A surface that mixes exposed hydrocarbon with charged side chains poses a double problem: a binder must cover the nonpolar patches closely while leaving the neighbouring charges either paired or hydrated. The site considered here, on a TfoX/Sxy family protein from Chloroflexota, is of this kind, and the binder is an 89-residue minibinder. All structures and outcomes below are predictions from modelling, and none has been checked by experiment.

The target sequence, possibly one domain of the protein, is: MRGDLVKLRNIGAKSAAKLADIGVTSSSQLAEMGAVEAYRRLRSQRDVNIAMLWALQGALLDLPWYDLPPDIKQALLDELAEQPSAPDAQF

The starting binder is: DDDDDDFDDDDDDANDDDNDSSGSKIQELLAMLKLLVREYLRARAAGKPISSAEALYAALSPRGQEAFDAMKKILGPRVLFRAIERLAA

Predicted structure:
């Protein structure tokens, strides 16, 4: 299920297939889930490295993963370090 | 070994875009973040307790709210607020 995802920057057929395994088959679904949650789910099922997180966020921003600003990378890492539903981070 | 090709960035047919405008997109992104940081710091200096994305949004100017709305669609409100907090620290 690769139609819409492979049109995104940084997302090819292999990444699209991995995203389908976690229930993400469209760019809308990726945007709704967010890059951090998508990365967490991929990480729970297989070996992915942190560059996948950059690729997912860059896809949503329409930026190459290698051009993702450092401050955005740090915000993503901070969110990744939190529990998805931690009470103090429920905003 | 199938776990080494993590993000499919180099081997796939969808990654061939010639993107010479990415510096402009990055500068625009950073400009929106800087605006939000400035307004965040201004609200904090005025004594407003900004502890959530909702509290920040309510304190933003109309231009700040527009930037926040655009950014939250692509970062999510949680990541966006974290980025603002980090840049302000």
């Amino acid at each position: 299920m690769r139609g819409d995802l492979v049109k995104l920057r940084n997302i090819g057929a292999k990444s699209a297939a991995k995203l389908a395994d976690i229930g993400v088959t469209s760019s809308s679904q990726l945007a709704e889930m967010g890059a951090v949650e998508a990365y967490r789910r991929l990480r729970s099922q297989r070996d992915v490295n942190i560059a996948m997180l950059w690729a997912l966020q860059g896809a949503l921003l329409d930026l190459p993963w290698y051009d993702l600003p450092p401050d955005i990378k740090q915000a993503l890492l901070d969110e990744l370090a939190e529990q998805p539903s931690a009470p103090d981070a429920q905003f | 070994d199938d776990d080494d090709d993590d993000f499919d960035d180099d081997d796939d047919d969808a990654n061939d875009d010639d993107n010479d405008s990415s510096g402009s997109k990055i500068q625009e992104l950073l400009a929106m973040l800087k605006l939000l940081v400035r307004e965040y710091l201004r609200a904090r200096a005025a004594g407003k307790p900004i502890s959530s994305a909702e509290a920040l949004y309510a304190a933003l100017s109309p231009r700040g709210q527009e930037a926040f709305d655009a950014m939250k669609k692509i970062l999510g409100p949680r990541v966006l607020f974290r980025a603002i907090e980090r840049l302000a620290a």

Initially, F7 in the binder's acidic N-terminal region lies against target A51, M52, A55 and W65. Binder helix 2 and the loop residue L75 cover a patch around target L61, L63 and I72, while helix 5 presents arginines to target D78 and E79. Substitutions always refer to the binder, and each mutant is compared with the parent sequence, the best design up to that point.

The first mutant is D9->N + R86->N. Loop residue D9 has no steady contact, while R86, in helix 5, rests on target Q74 and forms a salt bridge with target D78. The mutant is predicted to bind about as well as the parent sequence, which is retained. N9 touches target K14, and N86 hydrogen-bonds to target D78, so the salt bridge appears replaceable, at least in this pairing.

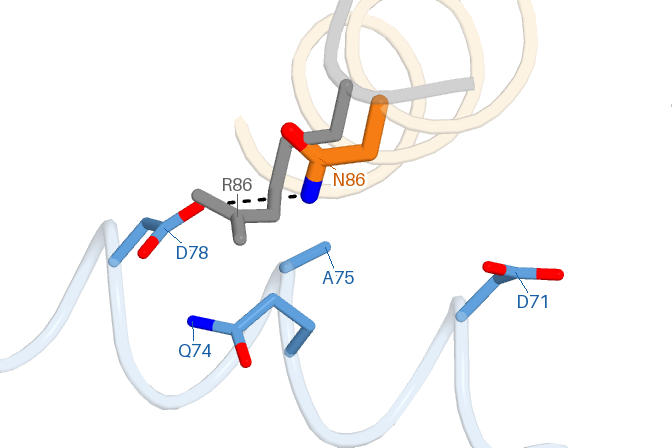
R86->N near target D71, Q74, A75 and D78, with the old side chain gray, the new one orange and target residues blue. The close-ups each come from a single predicted structure, whose polar contacts are dashed; only those that persist from model to model count as bonds in the text.

V79->I enlarges a helix 5 side chain seated against target A75, L76 and E79. The modelled interface is less stable, and the substitution is dropped. No reliable binding arrangement emerges, but the site plausibly lacks room for the extra carbon.

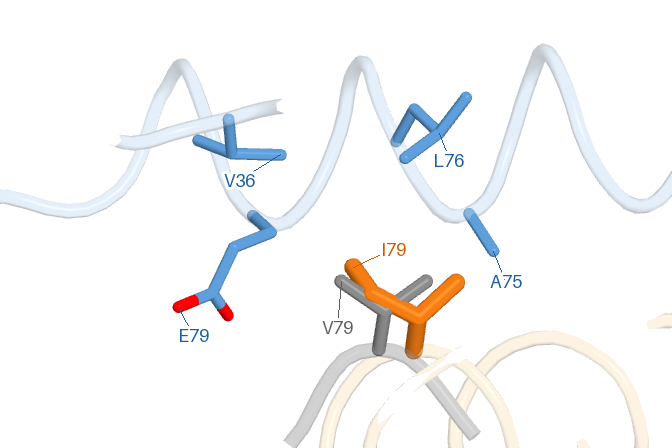
V79->I beside target V36, A75, L76 and E79.

In D11->M + L75->G + P77->V, loop residue D11 starts out paired with target K14, L75 lies on target Q57 and I72, and P77 in helix 5 has no lasting partner. The predicted effect on binding is a reduction, and the parent sequence stays. The mutant cannot be placed with confidence. Losing the leucine's nonpolar surface is one possible cause, inseparable here from the lost charge and proline.

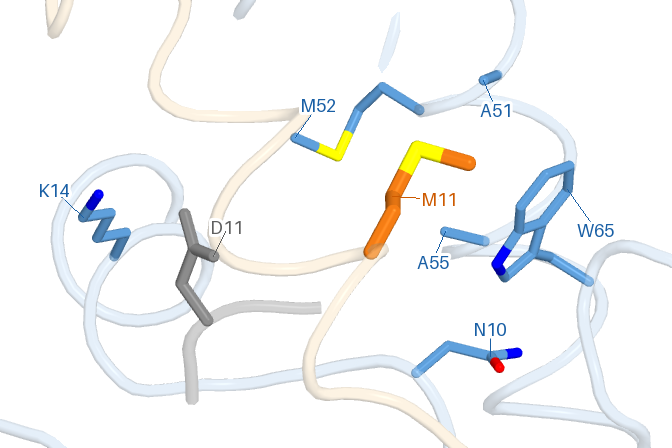
D11->M, superimposed on the earlier pose, near target K14, M52 and W65.

N15->D adds a charge to helix 1, where the asparagine only grazes target G12. Predicted binding is about the same, and the change is not adopted. D15 finds no regular partner, the binder shifts, and its S22 loses contact with target P64 and D67, suggesting that these contacts contribute little.

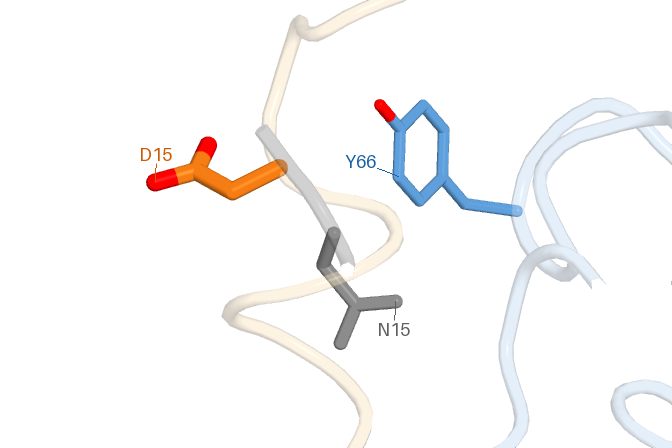
N15->D in the mutant's pose, with target Y66.

V79->A + L87->R alters helix 5 at the valine against target A75, L76 and E79 and the leucine against target D71. The interface is predicted to be far less stable, and both are discarded. No dependable pose is obtained. Alanine may underfill the site that isoleucine seems to crowd, although the arginine could also be responsible.

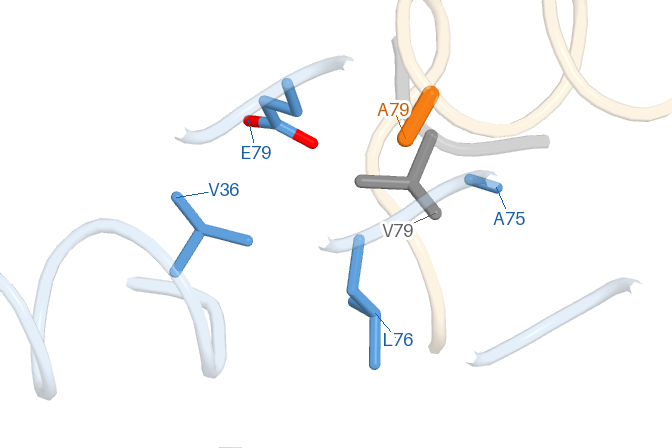
V79->A beside target V36, A75, L76 and E79.

The next mutant is F7->Y + K25->I. F7 covers the patch around target W65; K25, in helix 2, touches target L63 and pairs with target D62, but lies near the like-charged target R9. The computed effect is neutral, leaving the parent sequence unchanged. Y7 keeps target A51 and W65 but loses M52 and A55, while I25 rests on target D62 and L63. Removing the lysine may sacrifice an attraction and relieve a repulsion in similar measure.

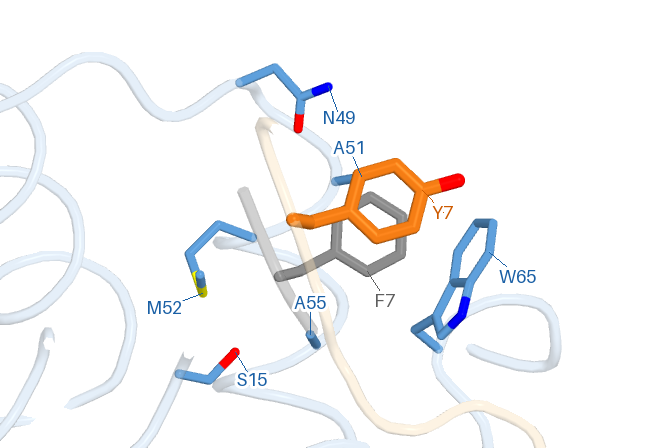
F7->Y among target A51, M52, A55 and W65.

A14->I + L75->N changes a helix 1 alanine with no steady contact and the leucine on target Q57 and I72. This mutant is expected to bind far worse and is set aside. Its position on the target is uncertain. A polar amide would be poorly suited to covering an isoleucine, though the bulkier I14 may share the blame.

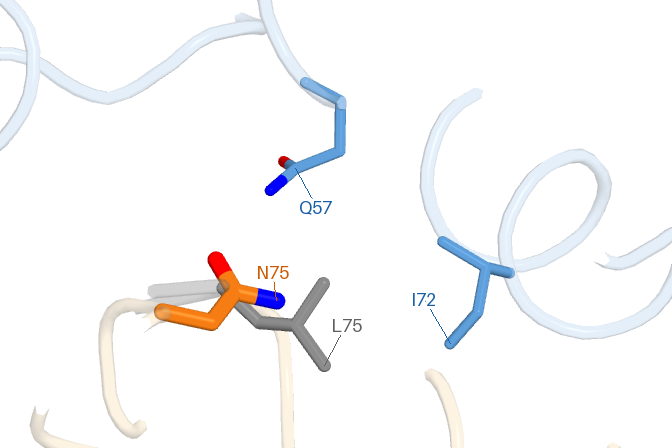
L75->N, superimposed on the earlier pose, with target Q57 and I72.

D5->P + G76->Q replaces two loop residues, neither in sustained contact with the target. The modelled interface is more stable, and this mutant becomes the parent sequence. The binder repositions, and Q76 hydrogen-bonds to the backbone of target E32 and lies against target G34, while P5 remains free. The glutamine's reach to exposed backbone is the likelier explanation, but its effect is not isolated.

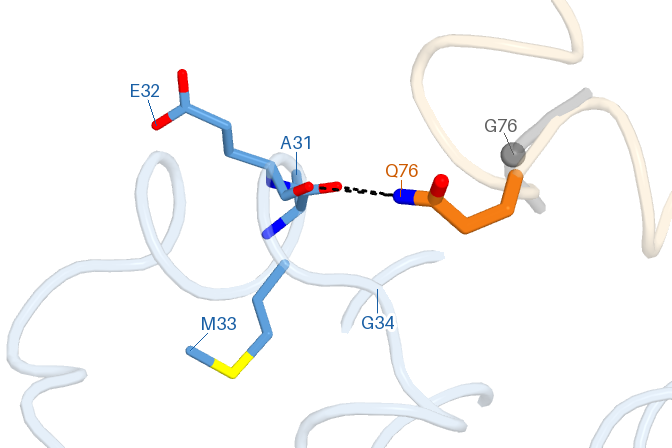
G76->Q beside target A31, E32, M33 and G34.

D10->P removes a loop aspartate that now touches target K14. Judged against the new parent sequence, the predicted effect is neutral, so the aspartate stays. In a shifted pose, P10 meets target A55 and W65, apparently trading one contact for others of similar value.

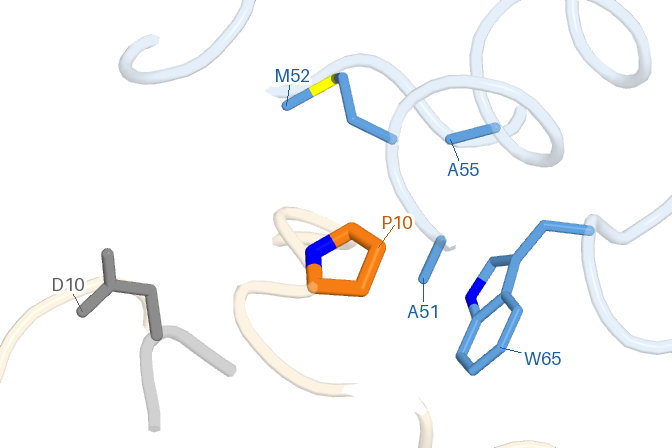
D10->P in the mutant's pose, near target A51, M52, A55 and W65.

I26->F + R78->Q involves the helix 2 isoleucine on target L63 and the helix 5 arginine that forms a salt bridge with target E79. Binding is predicted to be much weaker, and neither is kept. With no trustworthy pose, crowding by the aromatic ring and loss of the ion pair both remain possible causes.

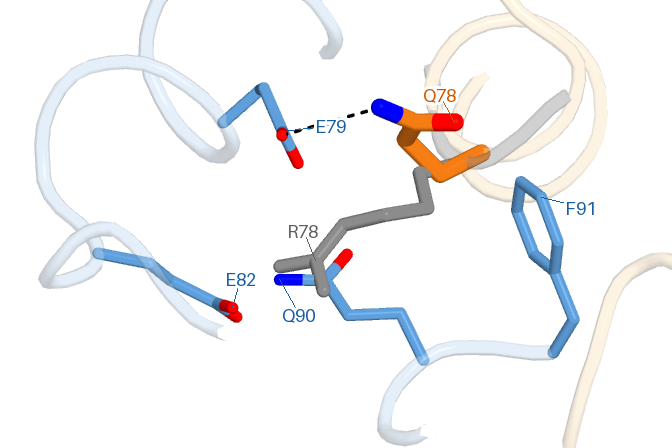
R78->Q with target E79, E82, Q90 and F91.

In D6->E + D18->E + L29->V, loop residue D6 brushes target N49 and A51, loop residue D18 has no stable partner, and L29 in helix 2 covers target L61 and P69. The computed interface is less stable, and the mutant is rejected. E6 still brushes target N49 and E18 stays free, but V29 scarcely reaches target L61, and binder S22 leaves target P64. The shortened side chain at 29 is the most plausible cause.

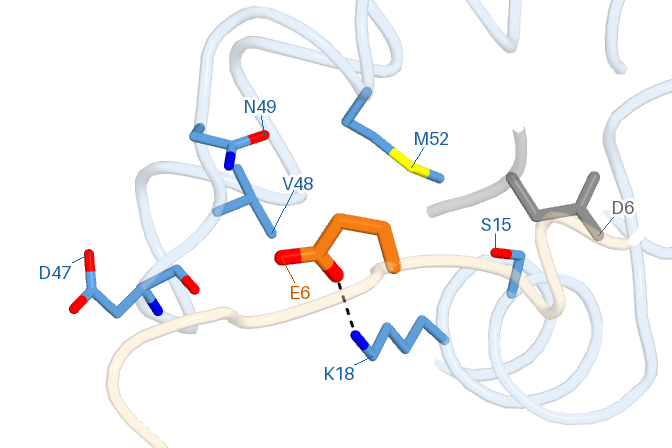
D6->E in the mutant's pose, near target K18, N49 and M52.

L75->M acts alone on the loop leucine against target Q57 and I72. The predicted effect on binding is an improvement, and it enters the parent sequence. As the pose adjusts, M75 keeps target I72 and exchanges Q57 for L61. Unlike glycine or asparagine, methionine offers a long, flexible, nonpolar chain, which probably fits this hydrophobic patch more closely.

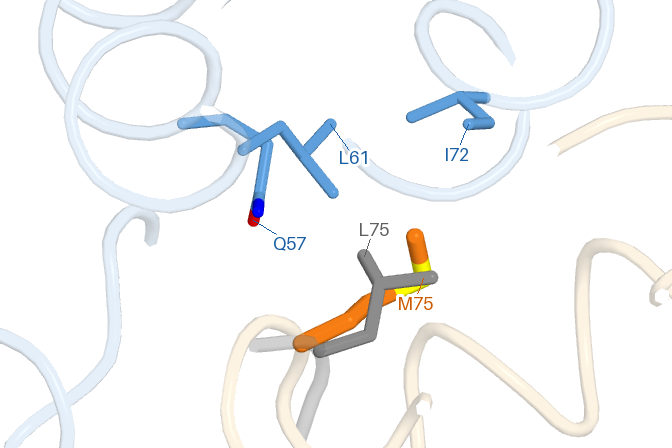
L75->M with target Q57, L61 and I72.

S22->T adds a methyl group to the helix 2 serine that hydrogen-bonds to target D67. The mutant is expected to bind about equally well, and serine is retained. T22 rests on target P64 and D67 without the hydrogen bond, so packing seems to compensate for the polar contact.

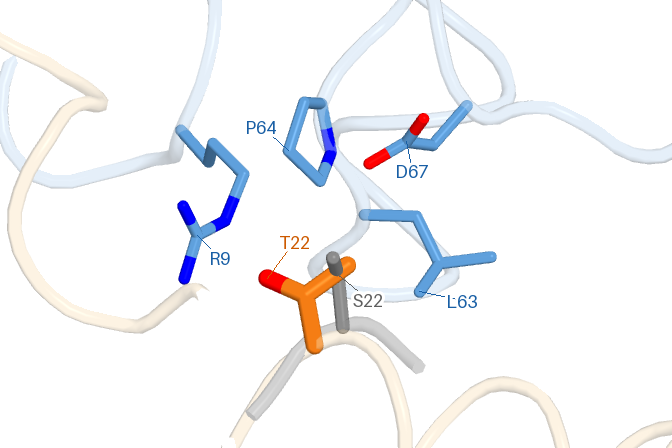
S22->T near target R9, L63, P64 and D67.

D9->A + N15->D + Q76->G alters an aspartate now paired with target K14, an asparagine skimming target R9, and the glutamine that touches target G34 and hydrogen-bonds to the backbone of target A31 and E32. The interface is predicted to be less stable, and the parent sequence stands. None of the new residues holds a contact, and binder V79 loses target A75. Since N15->D was neutral earlier, the lost backbone bonds and salt bridge are the likelier causes.

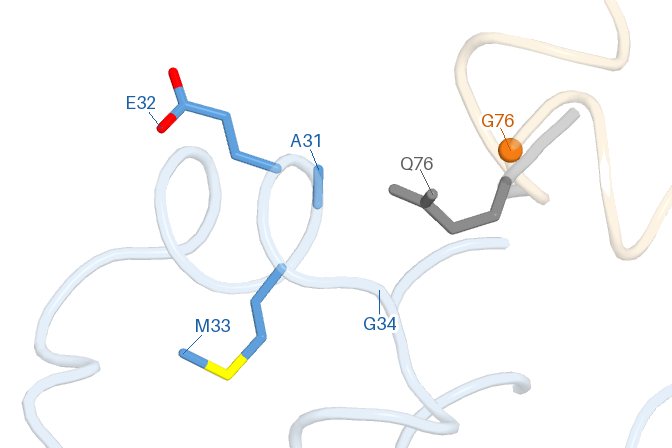
Q76->G beside target A31, E32, M33 and G34.

D3->P changes an N-terminal loop residue in marginal contact with target N49. Its computed effect is neutral, and it is not carried forward. P3 has no steady partner, consistent with a peripheral position.

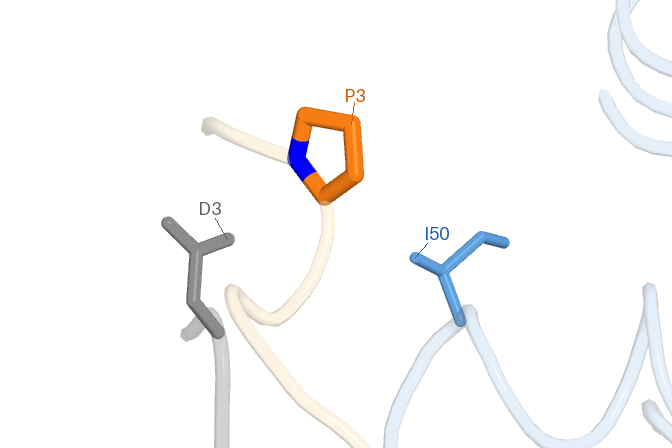
D3->P in the mutant's pose, with target I50.

V37->A trims a helix 2 residue that makes no persistent contact with the target. The mutant is predicted to bind better and becomes the parent sequence. A37 is likewise out of contact, and binder L87 loses target D71, so the contacts do not explain the gain. Alanine's greater helix propensity may contribute.

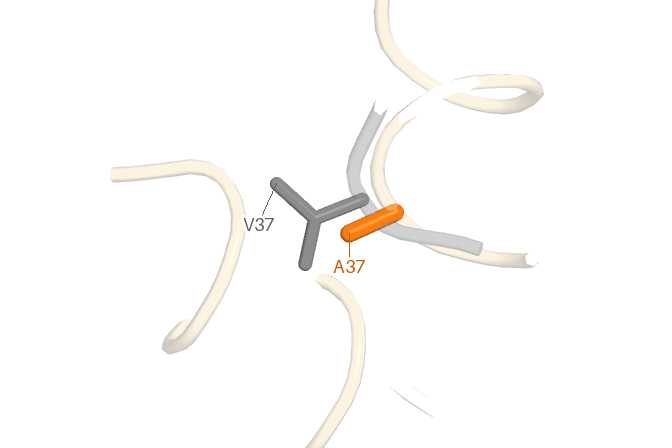
V37->A, with no target residue close enough to be drawn.

L29->Q places an amide in helix 2 where leucine currently covers target L61 and I72. The modelled interface is less stable, so leucine remains. Q29 touches target L61 and hydrogen-bonds to its backbone but loses target I72; elsewhere, binder D8 pairs with target K18 and binder L30 meets target P69. These additions apparently cannot replace the nonpolar coverage, which valine also reduced.

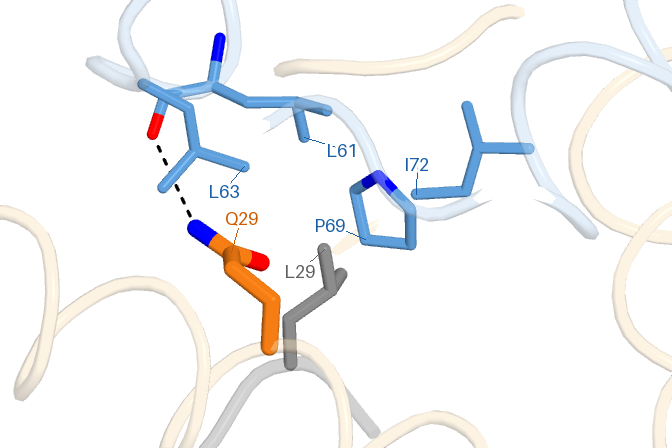
L29->Q among target L61, L63, P69 and I72.

D1->N + D2->P + I74->L changes two terminal residues without steady contacts and the helix 4 isoleucine, which lies on target L60 and L61 and hydrogen-bonds through its backbone to target Q57. The predicted effect is an improvement, and all three are adopted. L74 keeps the hydrogen bond and target L61 but leaves L60, while N1 and P2 stay free. Binder K25 gains packing on target D62, and binder L30 on target P69. Leucine may let helix 2 settle more closely, though the terminal changes could contribute.

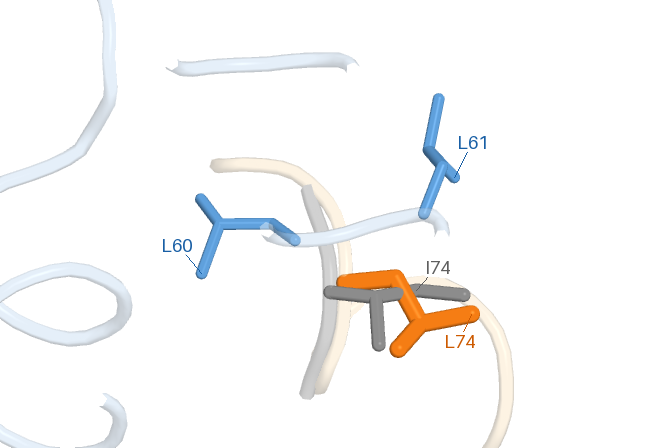
I74->L with target L60 and L61.

This mutant is the best design overall, carrying D1->N + D2->P + D5->P + V37->A + I74->L + L75->M + G76->Q. It is predicted to bind far better than the starting binder, with a confidently modelled interface.

Its sequence is: NPDDPDFDDDDDDANDDDNDSSGSKIQELLAMLKLLAREYLRARAAGKPISSAEALYAALSPRGQEAFDAMKKLMQPRVLFRAIERLAA

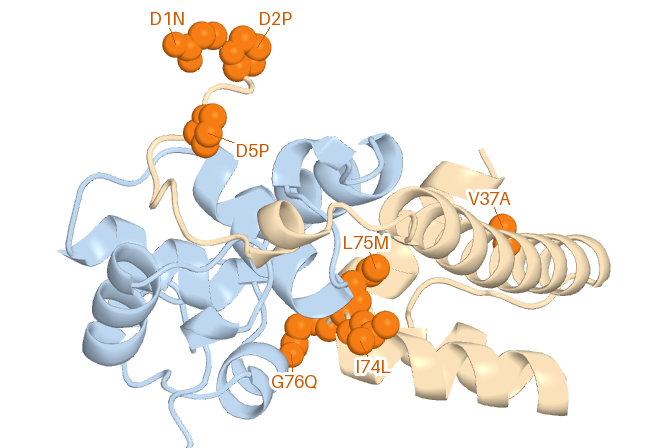
The final complex, with the target pale blue, the binder pale orange and side chains that differ from the start as orange spheres.

The predictions favor, above all, close nonpolar coverage of target L61, L63, P69 and I72. Binder I26, L29, L30, L33, L74 and M75 supply it, with leucine preferred at 29 and methionine at 75. Around this core, they favor valine at binder 79 against target A75 and L76, and a glutamine at 76 that reaches the backbone of target A31 and E32. An aromatic residue at binder 7 covers target W65, and arginines at 78, 82 and 86 meet target D78, E79 and E82, although R86 appears replaceable. Binder positions 3, 10, 15, 22 and 25 seem tolerant, and alanine is preferred at 37 for reasons the contacts leave open. The models argue against enlarging V79 or making L29 polar. On the less direct evidence of combined substitutions, they also discourage shrinking either residue, placing a small or polar residue at 75, and pairing a bulky ring at 26 with loss of the charge at 78.